# Interface Variants of a Minibinder Against a DUF2218 Protein

The target is a DUF2218 domain-containing protein from Alphaproteobacteria. Its site spans helices and adjoining loops, combining phenylalanines and histidines with positively charged lysines and arginines. Every structure and outcome described here comes from computation, and none rests on a binding experiment.

Target sequence: MNDQTSSPAAARSTAEVPTASASKYLQQLCKHFQHKVPATFNAYAGRISFPAGDCDLSADDGVLKMTVTAKVASDLAQLQDIVDRHLVRFAFREELKVVWQKA

Starting binder, 93 residues: LKGIDKEDLISATREIYSRLSKLDVSKYIRSLIDNLESKVNNLDSYTLEEADDVLDELLNIAIIMEDDGEFGPETEEERKEIYGLFSKFYKGQ

Predicted starting complex, target first:
Amino acid sequence: MNDQTSSPAAARSTAEVPTASASKYLQQLCKHFQHKVPATFNAYAGRISFPAGDCDLSADDGVLKMTVTAKVASDLAQLQDIVDRHLVRFAFREELKVVWQKA
Amino acid sequence: LKGIDKEDLISATREIYSRLSKLDVSKYIRSLIDNLESKVNNLDSYTLEEADDVLDELLNIAIIMEDDGEFGPETEEERKEIYGLFSKFYKGQ
Repeated sequence: MNDQTSSPAAARSTAEVPTASASKYLQQLCKHFQHKVPATFNAYAGRISFPAGDCDLSADDGVLKMTVTAKVASDLAQLQDIVDRHLVRFAFREELKVVWQKA
Repeated sequence: LKGIDKEDLISATREIYSRLSKLDVSKYIRSLIDNLESKVNNLDSYTLEEADDVLDELLNIAIIMEDDGEFGPETEEERKEIYGLFSKFYKGQ
């Protein structure tokens, strides 16, 4: 809906990943990136502020929810890829399937 | 953690720590490794879950090394050995 003359519109995508370790992975993801980019988190919620956009995380009732919001739509795939590549590596003890859906 | 033998996990965790400790790494990575020494020394007194947390901390160090380009051609064999140890605990299928 946003029409900007100098750049493509922002884009958002969400993945909901069922896992008993949702809070653990949320904290691992946020802690991992914290030395390079702004990140805040607790056991239930987190936010990682990449240059290309934000990743908001929540861990509730055995579900890890990750929402990426790209500043420009062409960067959405990059944000999705950064987050899910790291999640799967941290989650080496189980097979997780991350399915991104547009918001 | 179902089906994971605590002694196997502790053994792998110590081996990964030992291998990472031998690598020529940045000051930042060195500090992360050094900060784990006390936990690694106390693994025998930990629960399975606590020991598994130490394994996760070592995984984080390895992934930071990947992101930062700290593994290169000269350390490729060591990288394979380290990830081979992590892979023993994959819940494959």

The binder meets the site mainly through its third helix. Each round introduces one or more mutations into the parent sequence, meaning the best design so far, and is judged against it. All mutations are in the binder.

## 1. Ile64Asn

Ile64, in helix 3, rests against target His32 and His35. Replacing it with asparagine is predicted to be harmless but brings no gain, so the parent sequence stays. Asn64 gives up His35 and hydrogen-bonds to His32, while binder Tyr28 gains a hydrogen bond to His35. These polar contacts may offset the lost packing.

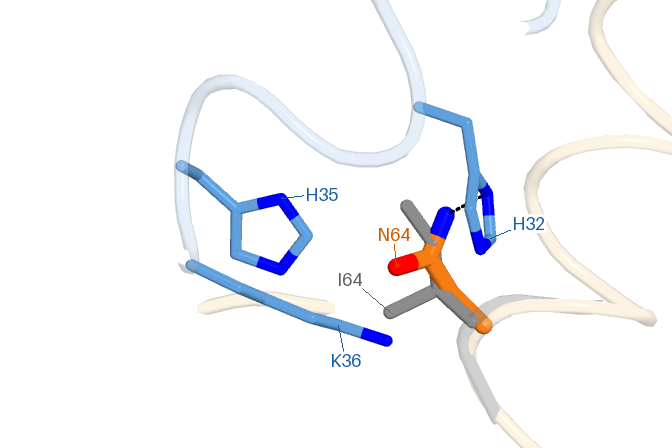
Ile64Asn beside target His32, His35 and Lys36, with the old side chain in gray, the new one in orange and target residues in blue. Each close-up shows one of several predicted models, with close polar atoms joined by dashes; the text counts only contacts that most of the models share.

## 2. Leu59Tyr

Leu59, in helix 3, lies against target Phe90 and Phe92. With tyrosine here, computed binding goes down. Tyr59 keeps both partners and hydrogen-bonds to the backbone of target Arg89, but binder Asn60 loses its hydrogen bond to target His32. The larger ring may disturb the seating of the helix.

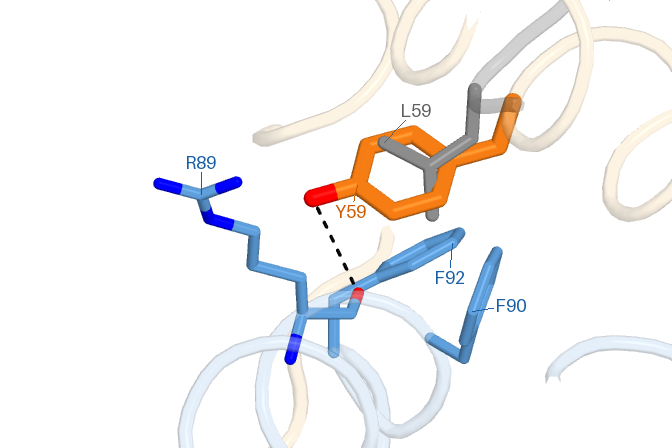
Leu59Tyr with target Arg89, Phe90 and Phe92.

## 3. Asp67His

Asp67, late in helix 3, hydrogen-bonds to target His32 and His86. Its mutation to histidine is computed to be strongly unfavorable. The binder can no longer be placed reliably, so new contacts cannot be described. A compact carboxylate probably suits the target histidines much better than another imidazole ring does.

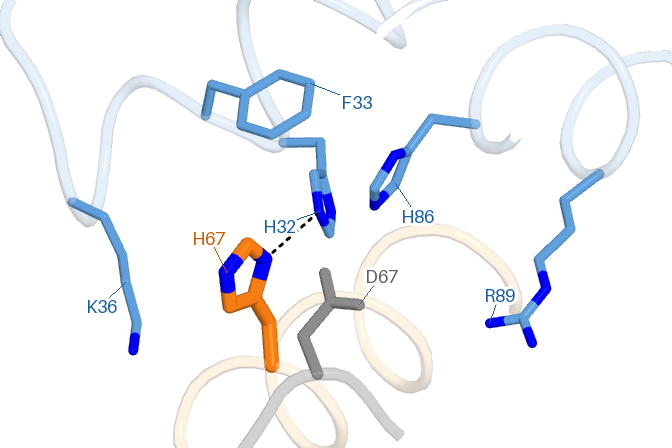
Asp67His among target His32, Phe33, Lys36, His86 and Arg89.

## 4. Ile63Leu

Ile63, in helix 3, contacts target His32, Arg89 and Phe90. Exchanging it for its isomer leucine is predicted to be helpful, and this variant becomes the parent sequence. Leu63 leaves His32 but retains Arg89 and Phe90, and binder Tyr83 now leans on Arg89. Leucine branches farther from the backbone, which may suit both the helix and this surface.

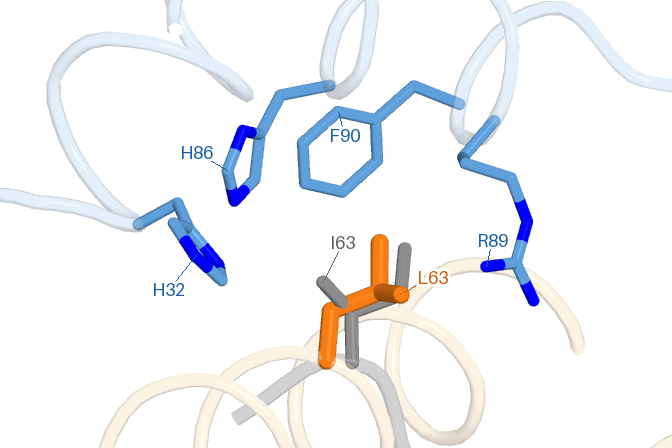
Ile63Leu facing target His32, His86, Arg89 and Phe90.

## 5. Asn60Asp + Leu63Ile

In helix 3, Asn60 hydrogen-bonds to target His32 and touches Phe90, while Leu63 meets target Arg89 and Phe90. Introducing aspartate and restoring isoleucine, respectively, is computed to be unfavorable. Asp60 keeps the hydrogen bond and Ile63 regains His32, but binder Tyr83 parts from Arg89. Reversing round 4 could explain the decline, leaving the effect of Asp60 unresolved.

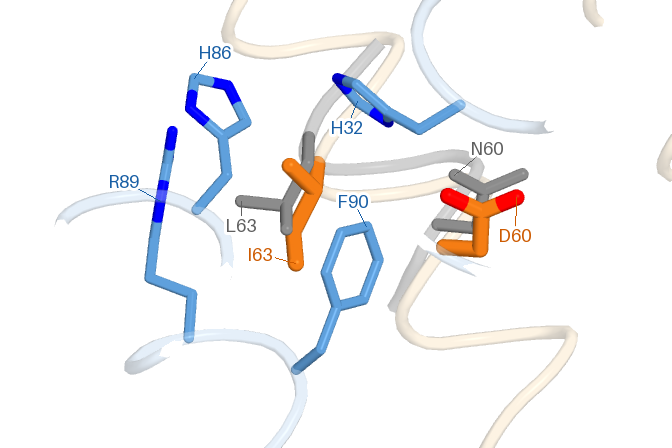
Asn60Asp + Leu63Ile with target His32, His86, Arg89 and Phe90.

## 6. Asp52Ala + Asp67Ser

These mutations remove acids from helix 3: Asp52 forms a salt bridge with target Arg93, and Asp67 hydrogen-bonds to target His32 and His86. Computed binding goes down sharply, and no dependable model of the complex emerges. The resemblance to round 3 points toward the loss of Asp67, although either mutation may contribute.

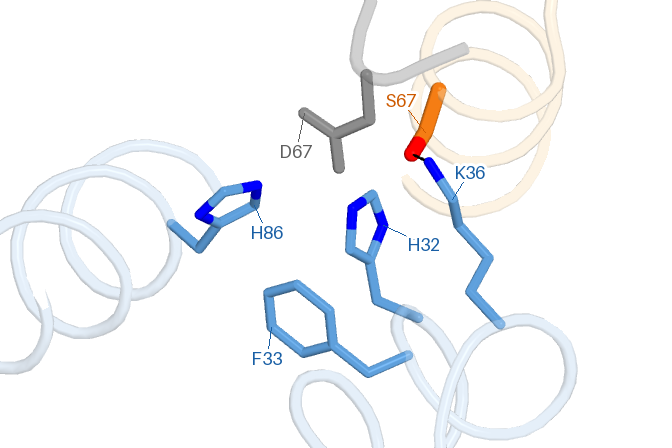
Asp67Ser near target His32, Phe33, Lys36 and His86.

## 7. Tyr83Trp + Lys91Asp

Tyr83, in helix 4, rests on target Arg89, and the loop residue Lys91 only grazes target Arg93. Changing them to tryptophan and aspartate is predicted to be harmful. Trp83 hardly reaches Arg89, Asp91 skims target Arg93 and Glu94, and binder Leu55 loses contact with target Phe92. Looser packing or an acid placed near Glu94 could be responsible.

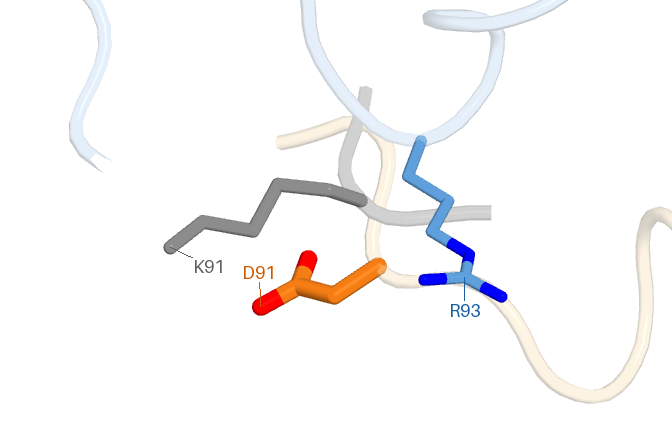
Lys91Asp near target Arg93, with the old binder superimposed on the new pose.

## 8. Phe86Ile + Tyr90Ala

Binder Phe86, in helix 4, makes only marginal contact with target Phe92, whereas binder Tyr90, in the following loop, sits against it. With isoleucine and alanine in their places, computed binding goes up substantially, and both mutations join the parent sequence. Ile86 now presses on Phe92, Ala90 merely brushes the target, and binder Glu66 gains a salt bridge to target Arg89. Less bulk may let Phe92 settle more snugly, but neither mutation can be credited alone.

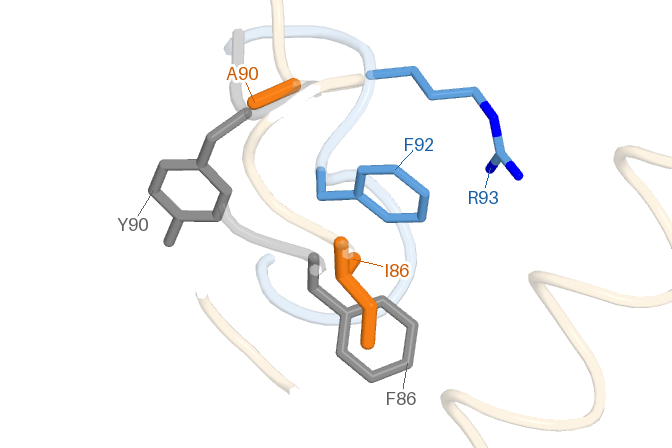
Phe86Ile + Tyr90Ala beside target Phe92 and Arg93.

## 9. Tyr83Glu

Binder Tyr83 now both touches and hydrogen-bonds to target Arg89. Glutamate in its place is computed to be neutral and is not carried forward. Despite its complementary charge, Glu83 makes no lasting target contact. The tyrosine thus appears dispensable, perhaps because binder Glu66 already engages Arg89.

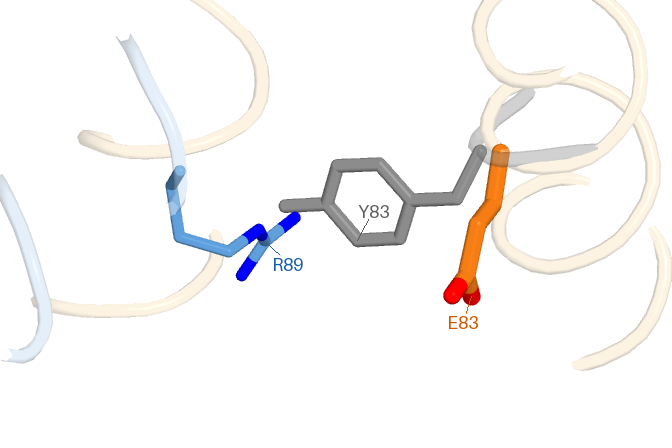
Tyr83Glu with target Arg89.

## 10. Tyr28Ser

Tyr28 reaches from helix 2 to target His35. Shortening it to serine leaves computed binding about level, and the parent sequence is retained. Ser28 has no stable target partner, and hydrogen bonds from binder Asp52 to target Arg93 and from binder Asp68 to His35 disappear. These interactions seem to contribute little.

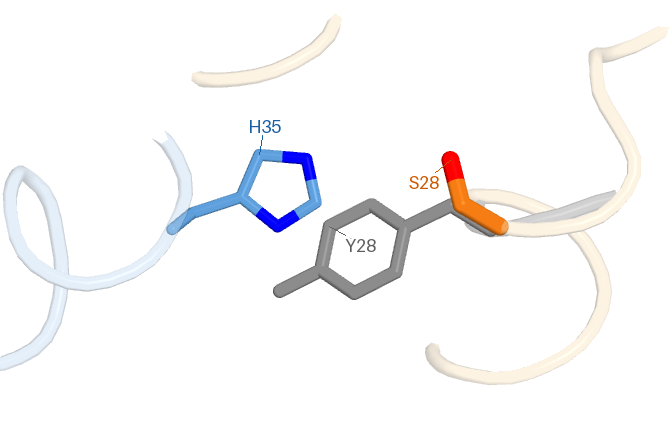
Tyr28Ser next to target His35.

## 11. Leu63Ile + Ala90Tyr

This round restores starting residues at Leu63, which contacts target Arg89 and Phe90, and at Ala90, which scarcely meets target Phe92 and Arg93. The combination is predicted to be very harmful. Ile63 regains target His32 and Tyr90 lies against Phe92 and Arg93, but the main-chain hydrogen bond between binder Lys91 and Phe92 is lost. The tyrosine may hold the loops apart, adding to the likely cost of isoleucine.

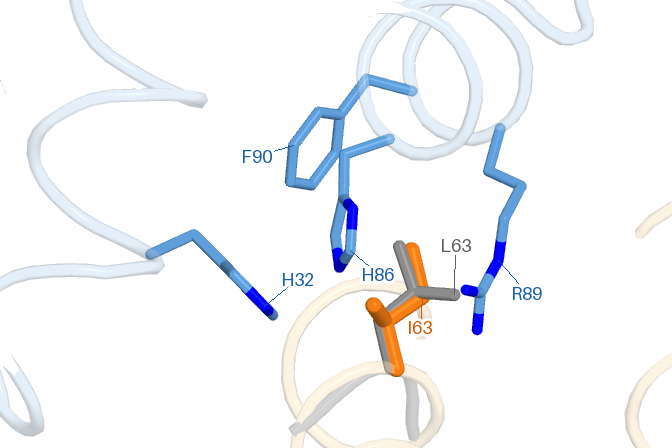
Leu63Ile among target His32, His86, Arg89 and Phe90.

## 12. Leu1Phe + Leu63Ser

The N-terminal Leu1 grazes target Arg93, while Leu63 lies on target Arg89 and Phe90. Substituting phenylalanine and serine, respectively, is computed to be highly unfavorable. Phe1 has no persistent target contact. Ser63 hydrogen-bonds to target His32 and Arg89, but both it and binder Asn60 lose Phe90, and binder Asp67 replaces Glu66 as the salt-bridge partner of Arg89. Lost nonpolar packing around Phe90 is the likelier cause.

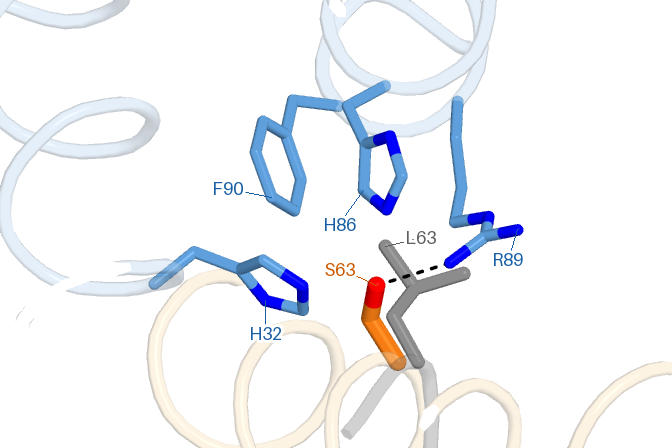
Leu63Ser facing target His32, His86, Arg89 and Phe90.

## 13. Leu1Val

Here Leu1, with its faint contact to target Arg93, is the only residue mutated. Valine is predicted to be harmless, without displacing the parent sequence. Val1 does not engage the target consistently, which suggests that the terminus matters little and supports the reading of round 12.

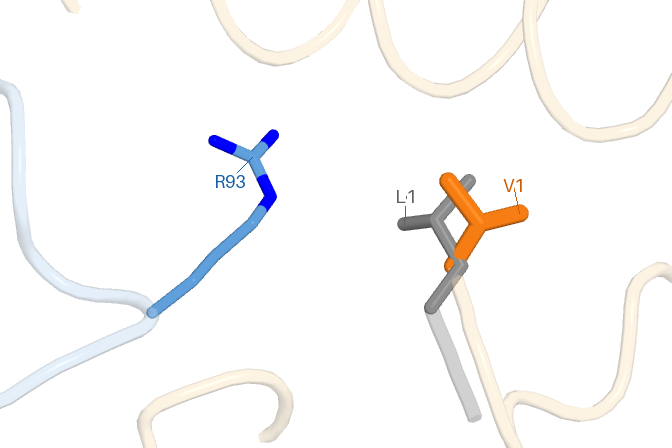
Leu1Val near target Arg93.

## 14. Asp56Trp + Leu63Tyr

Asp56, in helix 3, forms salt bridges with target Lys24 and Arg93, and Leu63 meets target Arg89 and Phe90. With aromatic residues at both positions, computed binding goes down steeply. Trp56 spreads across target Lys24, Tyr25, Gln28, Phe90 and Phe92, and Tyr63 hydrogen-bonds to the Arg89 backbone. However, the Asp56 salt bridges vanish, and binder Leu55 and Leu59 lose Phe92 and Phe90, respectively. Crowding and lost charge plausibly outweigh the new contacts, including salt bridges gained elsewhere.

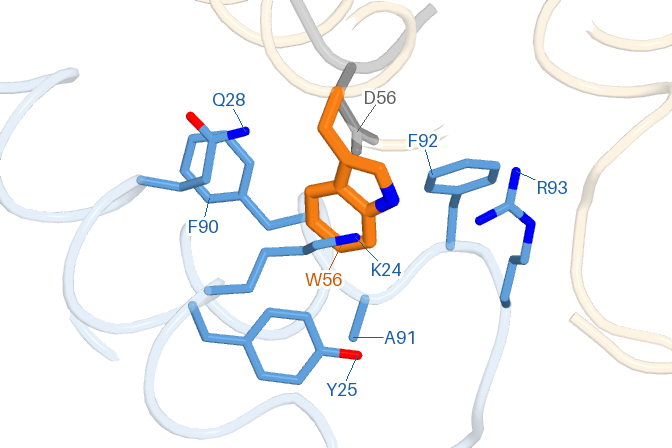
Asp56Trp with target Lys24, Tyr25, Gln28, Phe90, Phe92 and Arg93.

## 15. Leu1Gln + Asp52Thr

Leu1 only brushes target Arg93, whereas binder Asp52 holds it through a salt bridge and a backbone hydrogen bond. Mutating them to glutamine and threonine is predicted to be harmful. Gln1 finds no regular partner, and Thr52 barely reaches Arg93. Since position 1 tolerates valine, the missing carboxylate is the more probable explanation.

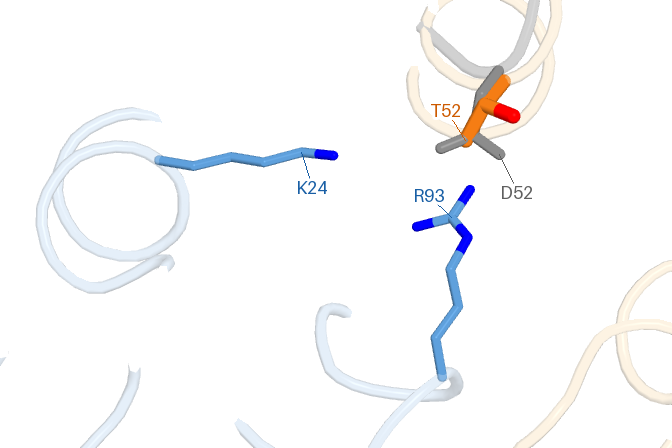
Asp52Thr beside target Lys24 and Arg93.

## 16. Phe89Trp

Binder Phe89, in helix 4, lightly touches target Phe92 and Arg93. Enlarging it to tryptophan is computed to be strongly unfavorable. Trp89 makes similarly marginal contacts, while the salt bridge from binder Glu66 to target Arg89 is lost. The contacts alone do not readily explain so large an effect.

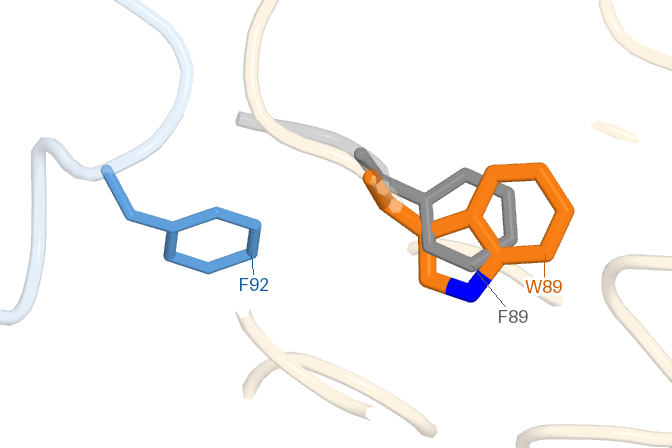
Phe89Trp next to target Phe92.

## The best design and what the predictions favor

The best design is the parent sequence from round 8, carrying Ile63Leu + Phe86Ile + Tyr90Ala. Its predicted binding is far better than that of the start, and its interface is modelled with confidence.

Final sequence: LKGIDKEDLISATREIYSRLSKLDVSKYIRSLIDNLESKVNNLDSYTLEEADDVLDELLNIALIMEDDGEFGPETEEERKEIYGLISKFAKGQ

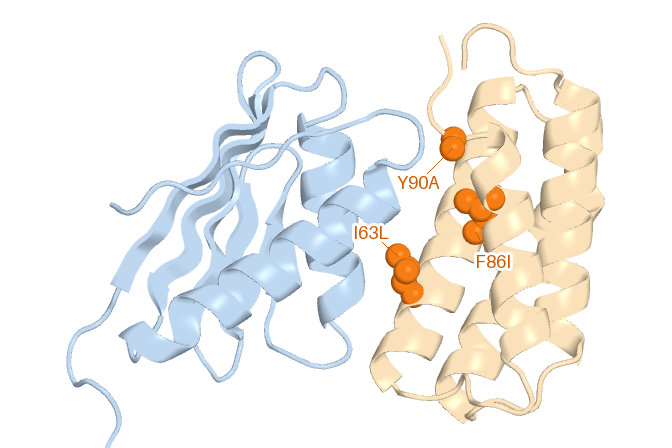
The final complex, with the target in pale blue, the binder in pale orange and side chains that differ from the start as orange spheres.

The predictions favor a binder that covers target Phe90 and Phe92 with medium-sized aliphatic side chains: leucines at binder positions 55, 59 and 63, and isoleucine at 86 paired with alanine at 90. Around this patch they favor acids, with binder Asp52 and Asp56 facing target Arg93 and Lys24, binder Glu66 facing target Arg89, and especially binder Asp67 joining target His32 and His86. Binder positions 1, 28, 64 and 83 each tolerate the single mutation tried.

The predictions argue against removing the interface aspartates or enlarging binder residues 59 and 89. They also disfavor isoleucine at 63, along with the combinations that put serine or tyrosine there. Additional contacts are of little predicted value on this target when they come at the expense of leucine packing or established charge pairs.